# Reading an antibody interface, one change at a time

The starting design is an antibody Fv set against a dinitrogenase iron-molybdenum cofactor biosynthesis domain-containing protein from Methanocella.

Target: MKIGVPIVAPNGMASEVNDHFGMSEYFAILDVEGDSVKGLEVIRDSPSLKEHKTPAQLLAEHGVEVVLAGGIGPHMIEELLDRGIKIFRGAAGTVEQAFEDYKAGMLSRAKSI

Starting design: VH: EVQLQESGPSLVKPSQTLSLTCSVTGDSSTESLSSWIRKFPGNKLEYMGYIYDLDETYYHPSLKSRISITRDTSKNQYYLQLNSVTTEDTATYYCARSLLRYWGQGTSVTVSS VL: DIVLTQSPATLSVTPGDSVSLSCRASQSISGRLHWYQQKSHESPRLLIKYANMLHSGIPSRFSGSGSGTDFTLSINSVETEDFGMYFCQQDGSFPLTFGGGTKLEIK

In silico complex, binder last:
């Protein structure tokens, strides 16, 4: 299972969650099996690139199934859901903390809007 | 399936307030994004604004000084109020949900003396 | 505000023809372009979301393409129920805006 997290800057599992999903330049993609992270990839969404994709499209193309987000607007929530990506809101701190909060059921799942 | 129905007056005098109701069936979620759109004579569509989770609102900048979108979750209804109307507000008004995925039938409103 | 320019304004065709409708954005909207059909005395109906994703229940003769600023709705073998107005709509930047529409009419 692949989990996407918007991050401020790359720093592995210590990367800080970016509270502005739609404006995030970087995303961490966790490769998760059961309760364990097997790997971490960072992808970049540069707004200066010609014909760049939405964050939701980019994450979908990388096989992301779940997003852990801090702040996220309704239009981005809808696009993620339409692309078959589940969304959990309230992620904060590091990617590691967000993943632990997700496993503990502490994040709020966004529903169809 | 979600169904929406607009209701309200078909004729409003200039300088008065236009008040419309959208009644929703088949979905009781307060987390849905609820929108108002209008279609002017000549087939021009204008997005007016929305109300979303926790009563967060967005209004088109040209309407911001005179528009209000509210809801009553106990009645599964949301409302449009447009103050100080002129003949230029003559249009068919639609309510919509899920970022314009579900539309009401529309209600024709004429602003005339 | 992002202006969506639809062309042509009117497209006259015979049932069975294949057609393409154009929508051009004044600046990039990152594929957040949606297509609606509106027949006389009906509300708009979503056809295509995010430039190329067919909405549930919409016939497969409808398809969408494009990215950035140039978008196309294609109808493969137009049927008699397809005549009416077609609007593009963007939500890549606020305020949300609609194109001026293309009327698809019988020749």
């Amino acid at each position: 299972m692949k989990i996407g997290v918007p991050i401020v800057a790359p720093n592995g599992m210590a990367s800080e969650v970016n509270d502005h999903f739609g404006m995030s330049e970087y995303f961490a993609i966790l490769d998760v099996e059961g309760d364990s992270v097997k790997g971490l990839e960072v992808i970049r969404d540069s707004p200066s690139l010609k014909e760049h994709k939405t964050p939701a499209q980019l994450l979908a193309e990388h096989g992301v199934e779940v997003v852990l987000a801090g702040g996220i607007g309704p239009h981005m929530i809808e696009e993620l859901l339409d692309r078959g990506i589940k969304i959990f809101r309230g992620a904060a701190g590091t990617v590691e903390q967000a993943f632990e909060d997700y496993k503990a059921g502490m994040l709020s799942r966004a529903k169809s809007i | 399936e979600v169904q929406l129905q607009e209701s309200g007056p078909s004729l409003v005098k200039p300088s008065q307030t236009l008040s419309l109701t959208c009644s929703v069936t088949g979905d009781s979620s307060t987390e849905s994004l609820s929108s108002w759109i209008r279609k002017f004579p000549g087939n021009k569509l204008e997005y007016m604004g929305y109300i979303y989770d926790l009563d967060e609102t967005y209004y088109h900048p040209s309407l911001k000084s005179r528009i209000s979108i509210t809801r009553d979750t106990s009645k599964n209804q949301y409302y449009l109020q447009l103050n100080s109307v002129t003949t230029e507000d003559t249009a068919t008004y639609y309510c919509a949900r899920s970022l314009l995925r579900y539309w009401g039938q529309g209600t024709s409103v004429t602003v005339s003396s | 505000d992002i202006v969506l320019t639809q062309s042509p304004a009117t497209l006259s065709v015979t049932p069975g023809d294949s057609v393409s409708l154009s929508c051009r954005a004044s600046q990039s909207i990152s594929g957040r372009l949606h297509w609606y059909q509106q027949k006389s005395h009906e509300s708009p109906r979503l056809l295509i979301k995010y430039a190329n994703m067919l909405h549930s229940g919409i016939p497969s003769r409808f398809s969408g393409s494009g990215s950035g600023t140039d978008f196309t709705l294609s109808i493969n073998s137009v049927e008699t129920e397809d005549f009416g107005m077609y609007f593009c709509q963007q939500d890549g930047s606020f305020p949300l805006t609609f194109g001026g529409g293309t009327k698809l009419e019988i020749k």

Binder residues carry H: (heavy chain) or L: (light chain), and target residues have no prefix. Numbering is sequential along each chain, not a standard antibody scheme. All structures and effects come from computer predictions, not measurements.

The Fv straddles the target helix running from Pro74 to Arg83. H:Leu33 and H:Tyr52 cover Pro74, while H:Leu99, L:Asp91 and L:Phe94 surround His75. H:Arg101, L:Arg32 and L:Lys49 pair with the acidic Glu78, Glu79 and Asp82. The heavy chain also reaches Arg89 and the terminal Ile113.

The baseline is the best design so far, initially this one.

## Trial 1

Problem: H:Leu33 packs on Pro74, H:Arg101 pairs with Glu78 and Asp82, L:Ser30 grazes residues 52–54, and L:Tyr50 packs and hydrogen-bonds at Glu79 and Asp82. State how changing H:leucine 33 to glutamate, H:arginine 101 to lysine, L:serine 30 to glycine and L:tyrosine 50 to aspartate alters the interaction.

Solution: The predicted interaction is diminished, so the baseline stays. The pose shifts. H:Glu33 still meets Pro74, but H:Lys101 and L:Gly30 lack steady contacts. L:Asp50 lies near Asp82, suggesting charge repulsion, though no single change can be blamed.

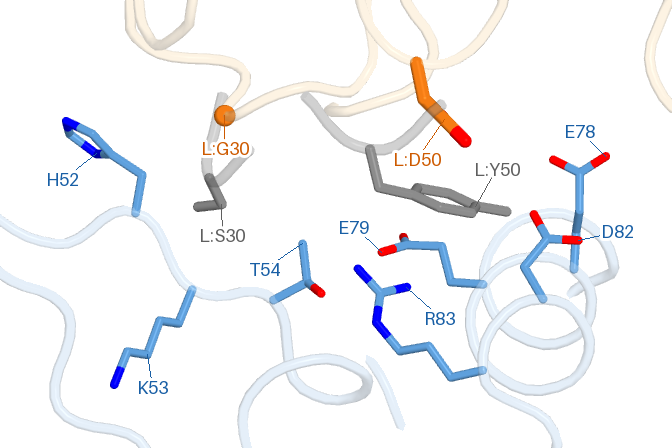
L:tyrosine 50 to aspartate and L:serine 30 to glycine, with old side chains gray, new ones orange and target residues, including His52, Glu79 and Asp82, blue. The close-ups each come from a single predicted structure, whose polar contacts are dashed; the text counts only contacts that most of the models share.

## Trial 2

Problem: L:Arg32 contacts Thr54, His75 and Glu79, and L:Phe94 rests on His75. Would changing L:arginine 32 to leucine, L:phenylalanine 94 to serine, H:arginine 101 to lysine and L:serine 30 to alanine tighten or loosen the grip?

Solution: Neither, the model suggests, and the baseline stays. H:Lys101 and L:Ser94 make no steady contact, and L:Leu32 keeps only Thr54. L:Ala30 gains a backbone hydrogen bond to Glu51 and packs on His52 and Lys53, perhaps offsetting those losses.

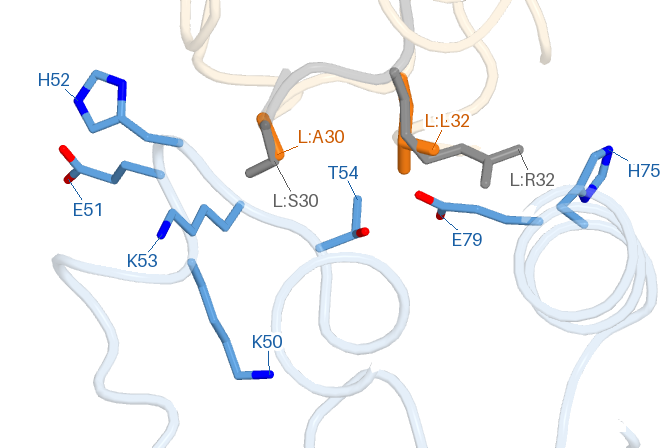
L:serine 30 to alanine and L:arginine 32 to leucine, with target residues 50–54, His75 and Glu79.

## Trial 3

Problem: H:Tyr52 covers Pro74 and Ile113, L:Tyr50 holds Glu79 and Asp82, L:Asp91 packs on His75, and L:Leu96 brushes it. Does changing H:tyrosine 52 to proline, L:tyrosine 50 to isoleucine, L:aspartate 91 to tyrosine and L:leucine 96 to asparagine give tighter or looser binding?

Solution: Far looser, by prediction, and the changes are dropped. The model cannot place the binder reliably, so contacts offer no explanation. Removing two interface rings together is a plausible cause.

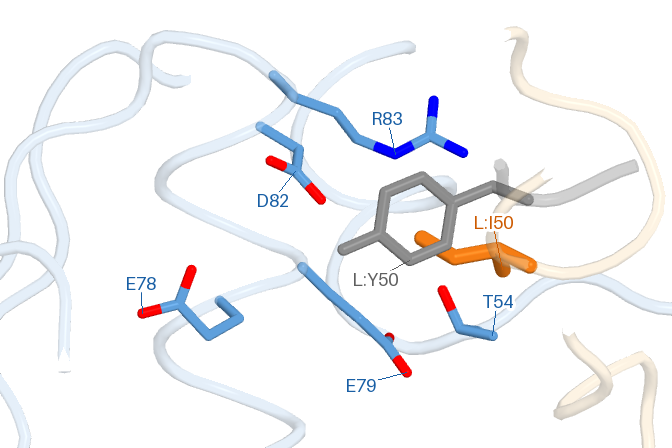
L:tyrosine 50 to isoleucine, with Glu78, Glu79, Asp82 and Arg83.

## Trial 4

Problem: H:Arg101 forms salt bridges with Glu78 and Asp82. State the effect of changing H:arginine 101 to lysine alone.

Solution: The predicted interaction is enhanced, and this becomes the baseline. Lysine keeps both bridges, while L:Ser28 gains contact with Glu51 and L:Ser67 with His52. Its smaller charged tip may let the Fv settle differently. The bridges are absent in trials 1 and 2, so they seem to depend on the surrounding residues.

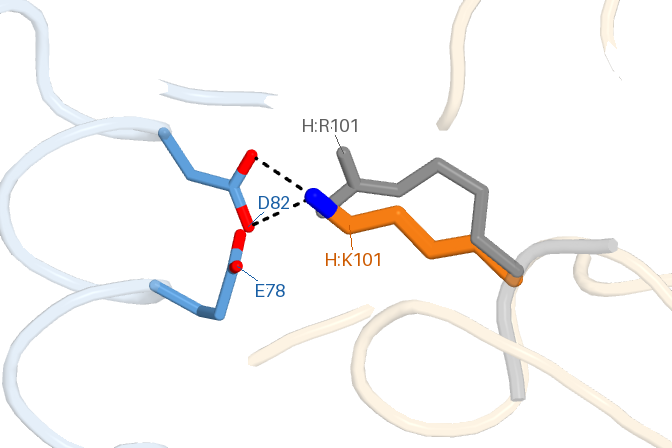
H:arginine 101 to lysine, with Glu78 and Asp82.

## Trial 5

Problem: H:Leu33 lies against Pro74. Would changing H:leucine 33 to isoleucine tighten or loosen the grip?

Solution: Neither is expected, and leucine stays. Isoleucine also packs on Pro74, whose nonpolar ring apparently accepts either shape.

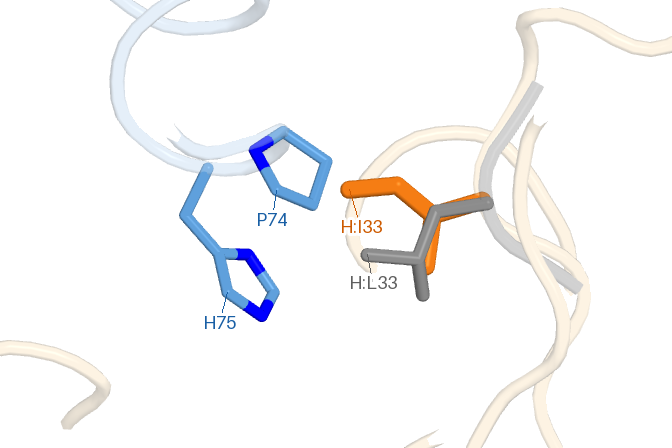
H:leucine 33 to isoleucine, with Pro74 and His75.

## Trial 6

Problem: H:Tyr50 only skims Pro74. Does changing H:tyrosine 50 to leucine make binding tighter or looser than the baseline's?

Solution: Much looser, the model predicts, so tyrosine stays. Leucine has no steady target contact. Losing so faint a touch hardly explains the drop, and the tyrosine may instead support neighbouring binder residues.

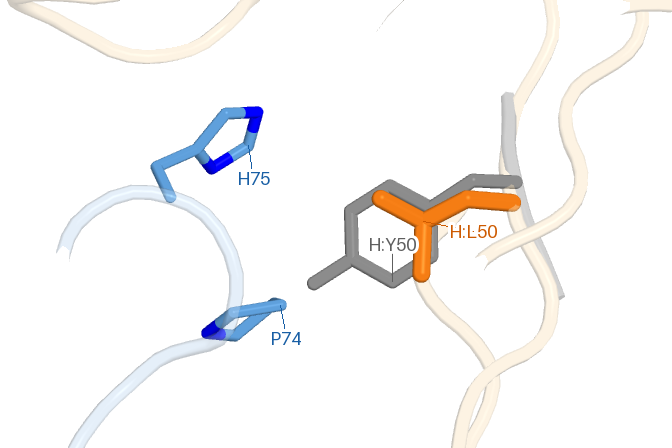
H:tyrosine 50 to leucine, with Pro74 and His75.

## Trial 7

Problem: State how changing H:tyrosine 50 to methionine, at the same spot beside Pro74, alters the interaction.

Solution: The computed interaction is greatly diminished, and the baseline stays. Methionine also makes no lasting contact. A flexible nonpolar chain seemingly cannot replace the tyrosine's shape or hydroxyl.

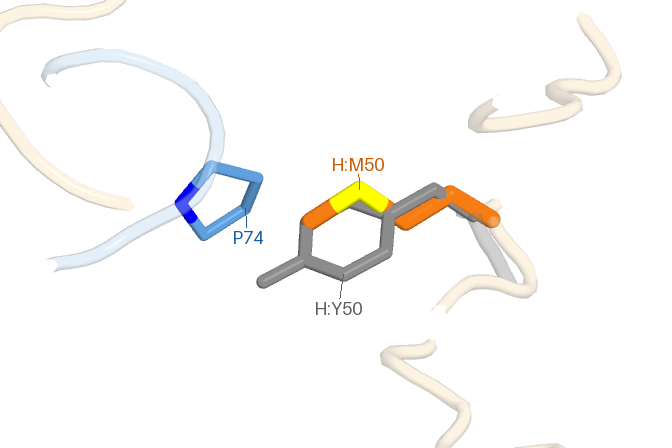
H:tyrosine 50 to methionine, with Pro74.

## Trial 8

Problem: L:Leu96 has no steady target contact in this baseline. Would changing L:leucine 96 to aspartate tighten or loosen the grip?

Solution: Tighten it, by prediction, making this the baseline. Aspartate has no steady contact either. H:Leu33 gains packing on Ile113, while H:Asp53 loses its bridge to Arg89 and L:Lys49 its packing on Asp82. These contacts do not clearly explain the gain, which may be indirect.

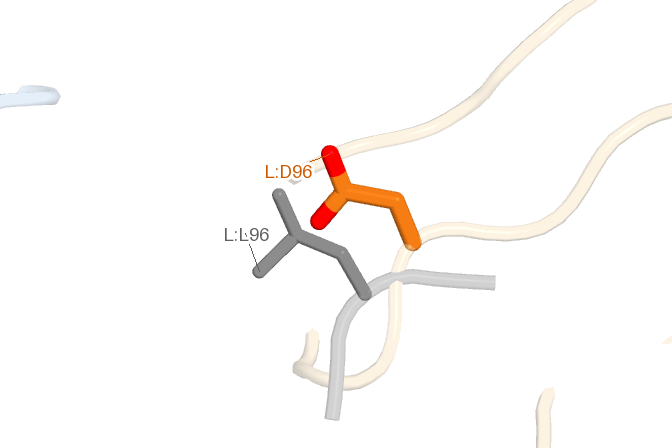
L:leucine 96 to aspartate, with no target residue near enough to draw.

## Trial 9

Problem: H:Ser32 just brushes Ile113. Does changing H:serine 32 to valine give tighter or looser binding?

Solution: Looser, in the model, so serine stays. Valine packs on Ile113, a natural nonpolar match, but L:Ser28 and L:Ser30 lose hydrogen bonds to the backbone of Glu51 and Lys50. In this setting those distant losses may outweigh the packing and a new bond from L:Ser28 to His52.

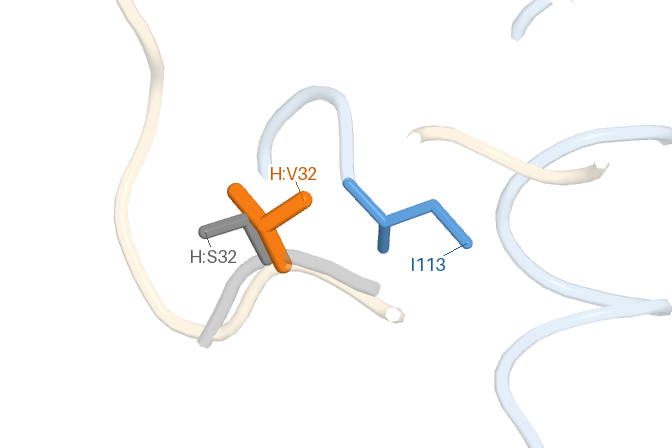
H:serine 32 to valine, with Ile113.

## Trial 10

Problem: L:Asp91 sits against His75. State the effect of changing L:aspartate 91 to tyrosine.

Solution: The predicted strength is essentially unaltered, and the baseline stays. Tyrosine also packs on His75. L:Arg32 loses His75 and Glu79, while L:Ser30 gains hydrogen bonds to the backbone of Lys53 and Thr54, probably an even trade.

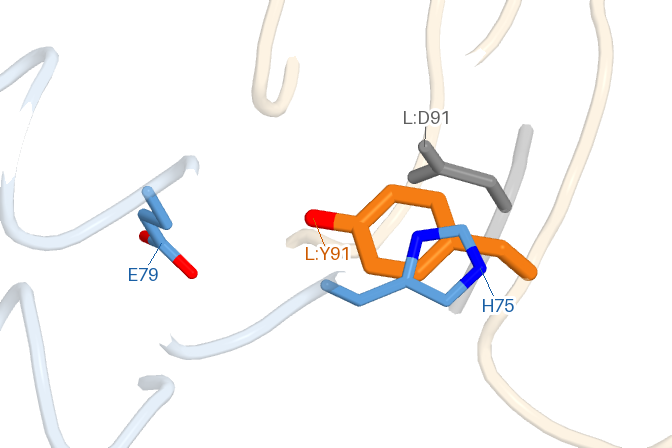
L:aspartate 91 to tyrosine, with His75 and Glu79.

## Trial 11

Problem: H:Tyr50 now packs on His75, and H:Tyr52 on Pro74 and Ile113. L:Ser30 bonds to the Lys50 backbone, and L:Tyr50 to Asp82. Would changing H:tyrosine 50 to tryptophan, H:tyrosine 52 to tryptophan, L:serine 30 to asparagine and L:tyrosine 50 to phenylalanine tighten or loosen the grip?

Solution: Loosen it sharply, the model predicts, so none is kept. H:Trp50 meets Pro74, and H:Trp52 extends its packing to Gly73 and Ile77. However, L:Asn30 loses the backbone bond, and L:Phe50 has no hydroxyl for Asp82. Extra bulk seems a poor exchange for these bonds, though the changes cannot be separated.

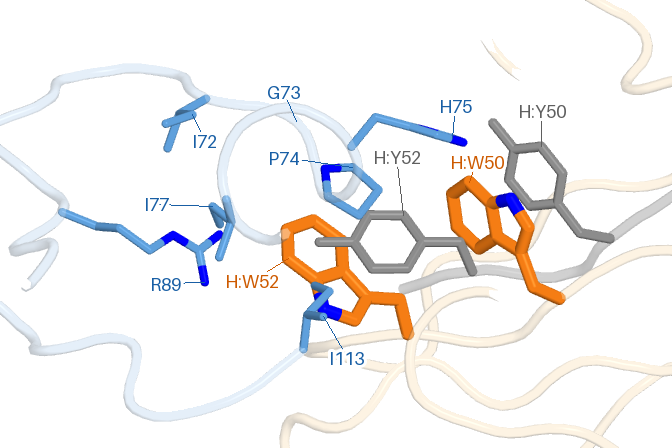
H:tyrosine 52 to tryptophan and H:tyrosine 50 to tryptophan, with Gly73, Pro74, His75, Ile77 and Ile113.

## Trial 12

Problem: H:Ser32 grazes Ile113, and H:Leu99 packs on His75, Glu78 and Ile113. L:Ser30 bonds to Lys50, and L:Arg32 contacts Thr54, His75 and Glu79. Does changing H:serine 32 to valine, H:leucine 99 to asparagine, L:serine 30 to alanine and L:arginine 32 to tyrosine give tighter or looser binding?

Solution: Far looser binding is predicted, and the baseline stays. H:Val32 meets Ile113 and L:Ala30 meets residues 51–53, but H:Asn99 keeps only Glu78 and L:Tyr32 only Thr54. Polar asparagine may suit this packed spot poorly, although it is never tested alone.

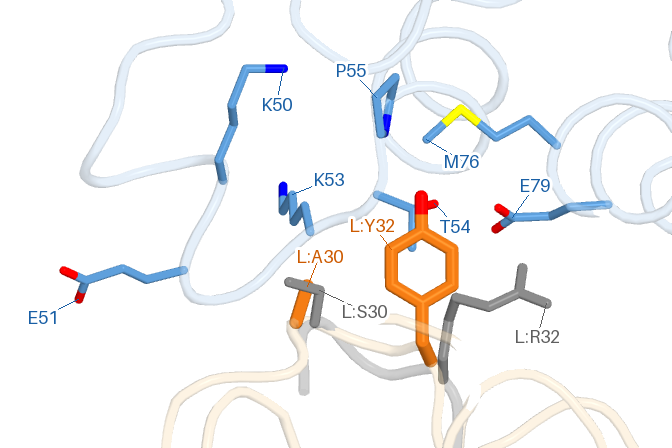
L:serine 30 to alanine and L:arginine 32 to tyrosine, with Lys50, Glu51, Lys53, Thr54 and Glu79.

## Trial 13

Problem: H:Glu31 pairs with Arg89, L:Ser28 bonds to the Glu51 backbone, L:Tyr50 holds Glu79 and Asp82, and L:Asp91 touches His75. State the effect of changing H:glutamate 31 to aspartate, L:serine 28 to proline, L:tyrosine 50 to phenylalanine and L:aspartate 91 to glutamate.

Solution: The modelled interaction is greatly diminished, and all are dropped. The pose shifts. The shorter H:Asp31 bonds to Ser112 instead of Arg89, L:Pro28 loses contact, and L:Phe50 and H:Lys101 both release Asp82. L:Glu91 gains a hydrogen bond to His75, probably too little to replace several polar anchors.

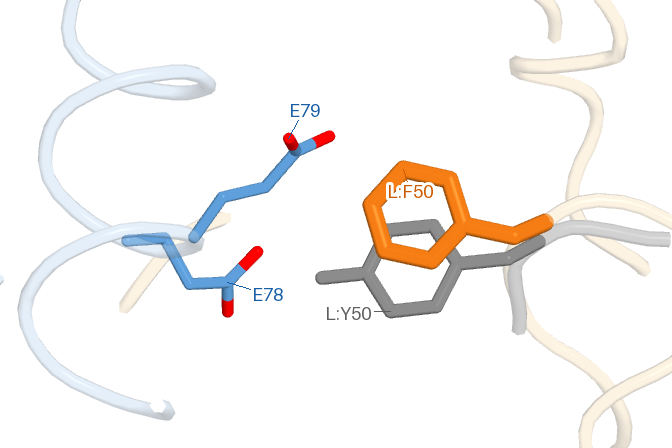
L:tyrosine 50 to phenylalanine, with Glu78 and Glu79, the old binder laid onto the new pose.

## Trial 14

Problem: H:Tyr52 covers Pro74 and Ile113. Would changing H:tyrosine 52 to glycine tighten or loosen the grip?

Solution: Loosen it greatly, by prediction, so tyrosine stays. No dependable pose emerges. Glycine removes the whole ring and frees the backbone, probably costing an anchor on Pro74.

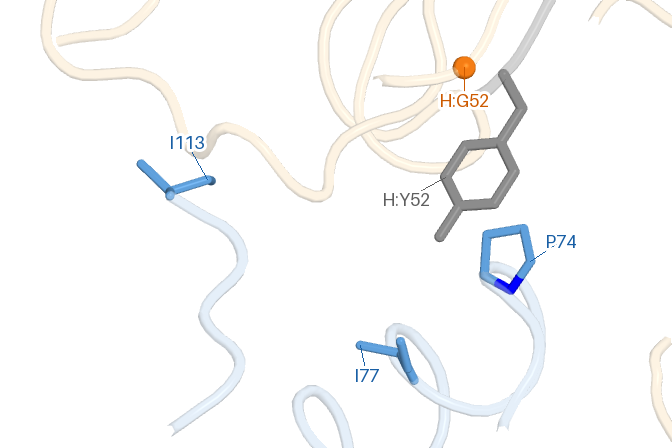
H:tyrosine 52 to glycine, with Pro74, Ile77 and Ile113.

## Trial 15

Problem: H:Glu31 pairs with Arg89, while H:Ser32 grazes Ile113. H:Tyr52 and H:Leu99 pack around Pro74, His75, Glu78 and Ile113. Does changing H:glutamate 31 to leucine, H:serine 32 to tyrosine, H:tyrosine 52 to glycine and H:leucine 99 to tyrosine give tighter or looser binding?

Solution: Much looser binding is expected, and the baseline stays. The pose moves, the Arg89 bridge disappears, and H:Gly52 has no steady contact. H:Tyr32 packs on Ile113 and H:Tyr99 on His75, but these rings apparently cannot make up for the losses.

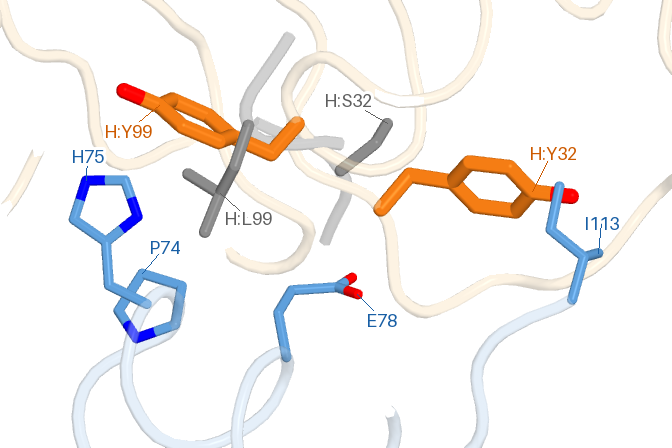
H:leucine 99 to tyrosine and H:serine 32 to tyrosine, with Pro74, His75, Glu78 and Ile113.

## Trial 16

Problem: H:Ser32 brushes Ile113, H:Leu33 contacts Pro74 and Ile113, H:Leu99 spans His75, Glu78 and Ile113, and L:Asp91 touches His75. State the effect of changing H:serine 32 to valine, H:leucine 33 to methionine, H:leucine 99 to alanine and L:aspartate 91 to tyrosine.

Solution: The predicted interaction is enhanced, and all four are kept. H:Val32 packs on Ser112 and Ile113, H:Met33 on Pro74 and His75, H:Ala99 on Glu78, and L:Tyr91 on His75. H:Asp27 and H:Arg97 gain Ile113, and H:Ser98 bonds to Glu78. The small alanine may make room for this repacking. Neither H:Val32 nor L:Tyr91 helps alone, so the credit belongs to the combination.

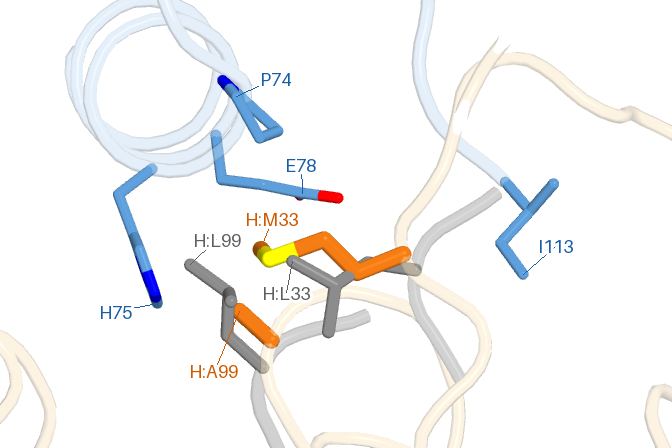
H:leucine 33 to methionine and H:leucine 99 to alanine, with Pro74, His75, Glu78 and Ile113.

## What this target wants

The best design combines the changes from trials 4, 8 and 16. It is predicted to bind far better than the start, with a confidently modelled interface.

Final design: VH: EVQLQESGPSLVKPSQTLSLTCSVTGDSSTEVMSSWIRKFPGNKLEYMGYIYDLDETYYHPSLKSRISITRDTSKNQYYLQLNSVTTEDTATYYCARSALKYWGQGTSVTVSS VL: DIVLTQSPATLSVTPGDSVSLSCRASQSISGRLHWYQQKSHESPRLLIKYANMLHSGIPSRFSGSGSGTDFTLSINSVETEDFGMYFCQQYGSFPDTFGGGTKLEIK

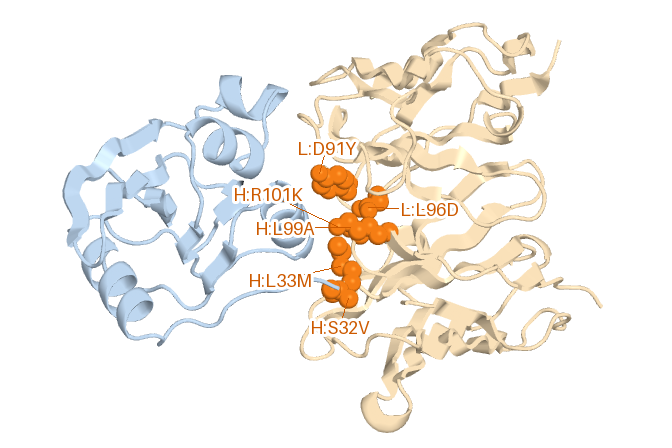
The whole final complex, with the target pale blue, the binder pale orange and side chains that differ from the start as orange spheres.

Around Pro74, His75 and Ile113, the predictions favor fitted, largely nonpolar packing: H:Tyr52 with the combination of H:Val32, H:Met33, H:Ala99 and L:Tyr91. At Glu78, Glu79 and Asp82, they favor positive charges and hydrogen-bond donors, supplied by H:Lys101, L:Lys49 and L:Tyr50. At the edges, H:Glu31 offers an acid long enough to reach Arg89, and the small, polar L:Ser28, L:Ser30 and L:Ser67 bond to residues 50–54. L:Asp96 is favored despite making no steady contact.

The predictions argue most directly against replacing H:Tyr50 with an aliphatic side chain or stripping the ring from H:Tyr52. They also disfavor replacing L:Tyr50, including with an acid beside Asp82, though that evidence comes only from combined changes.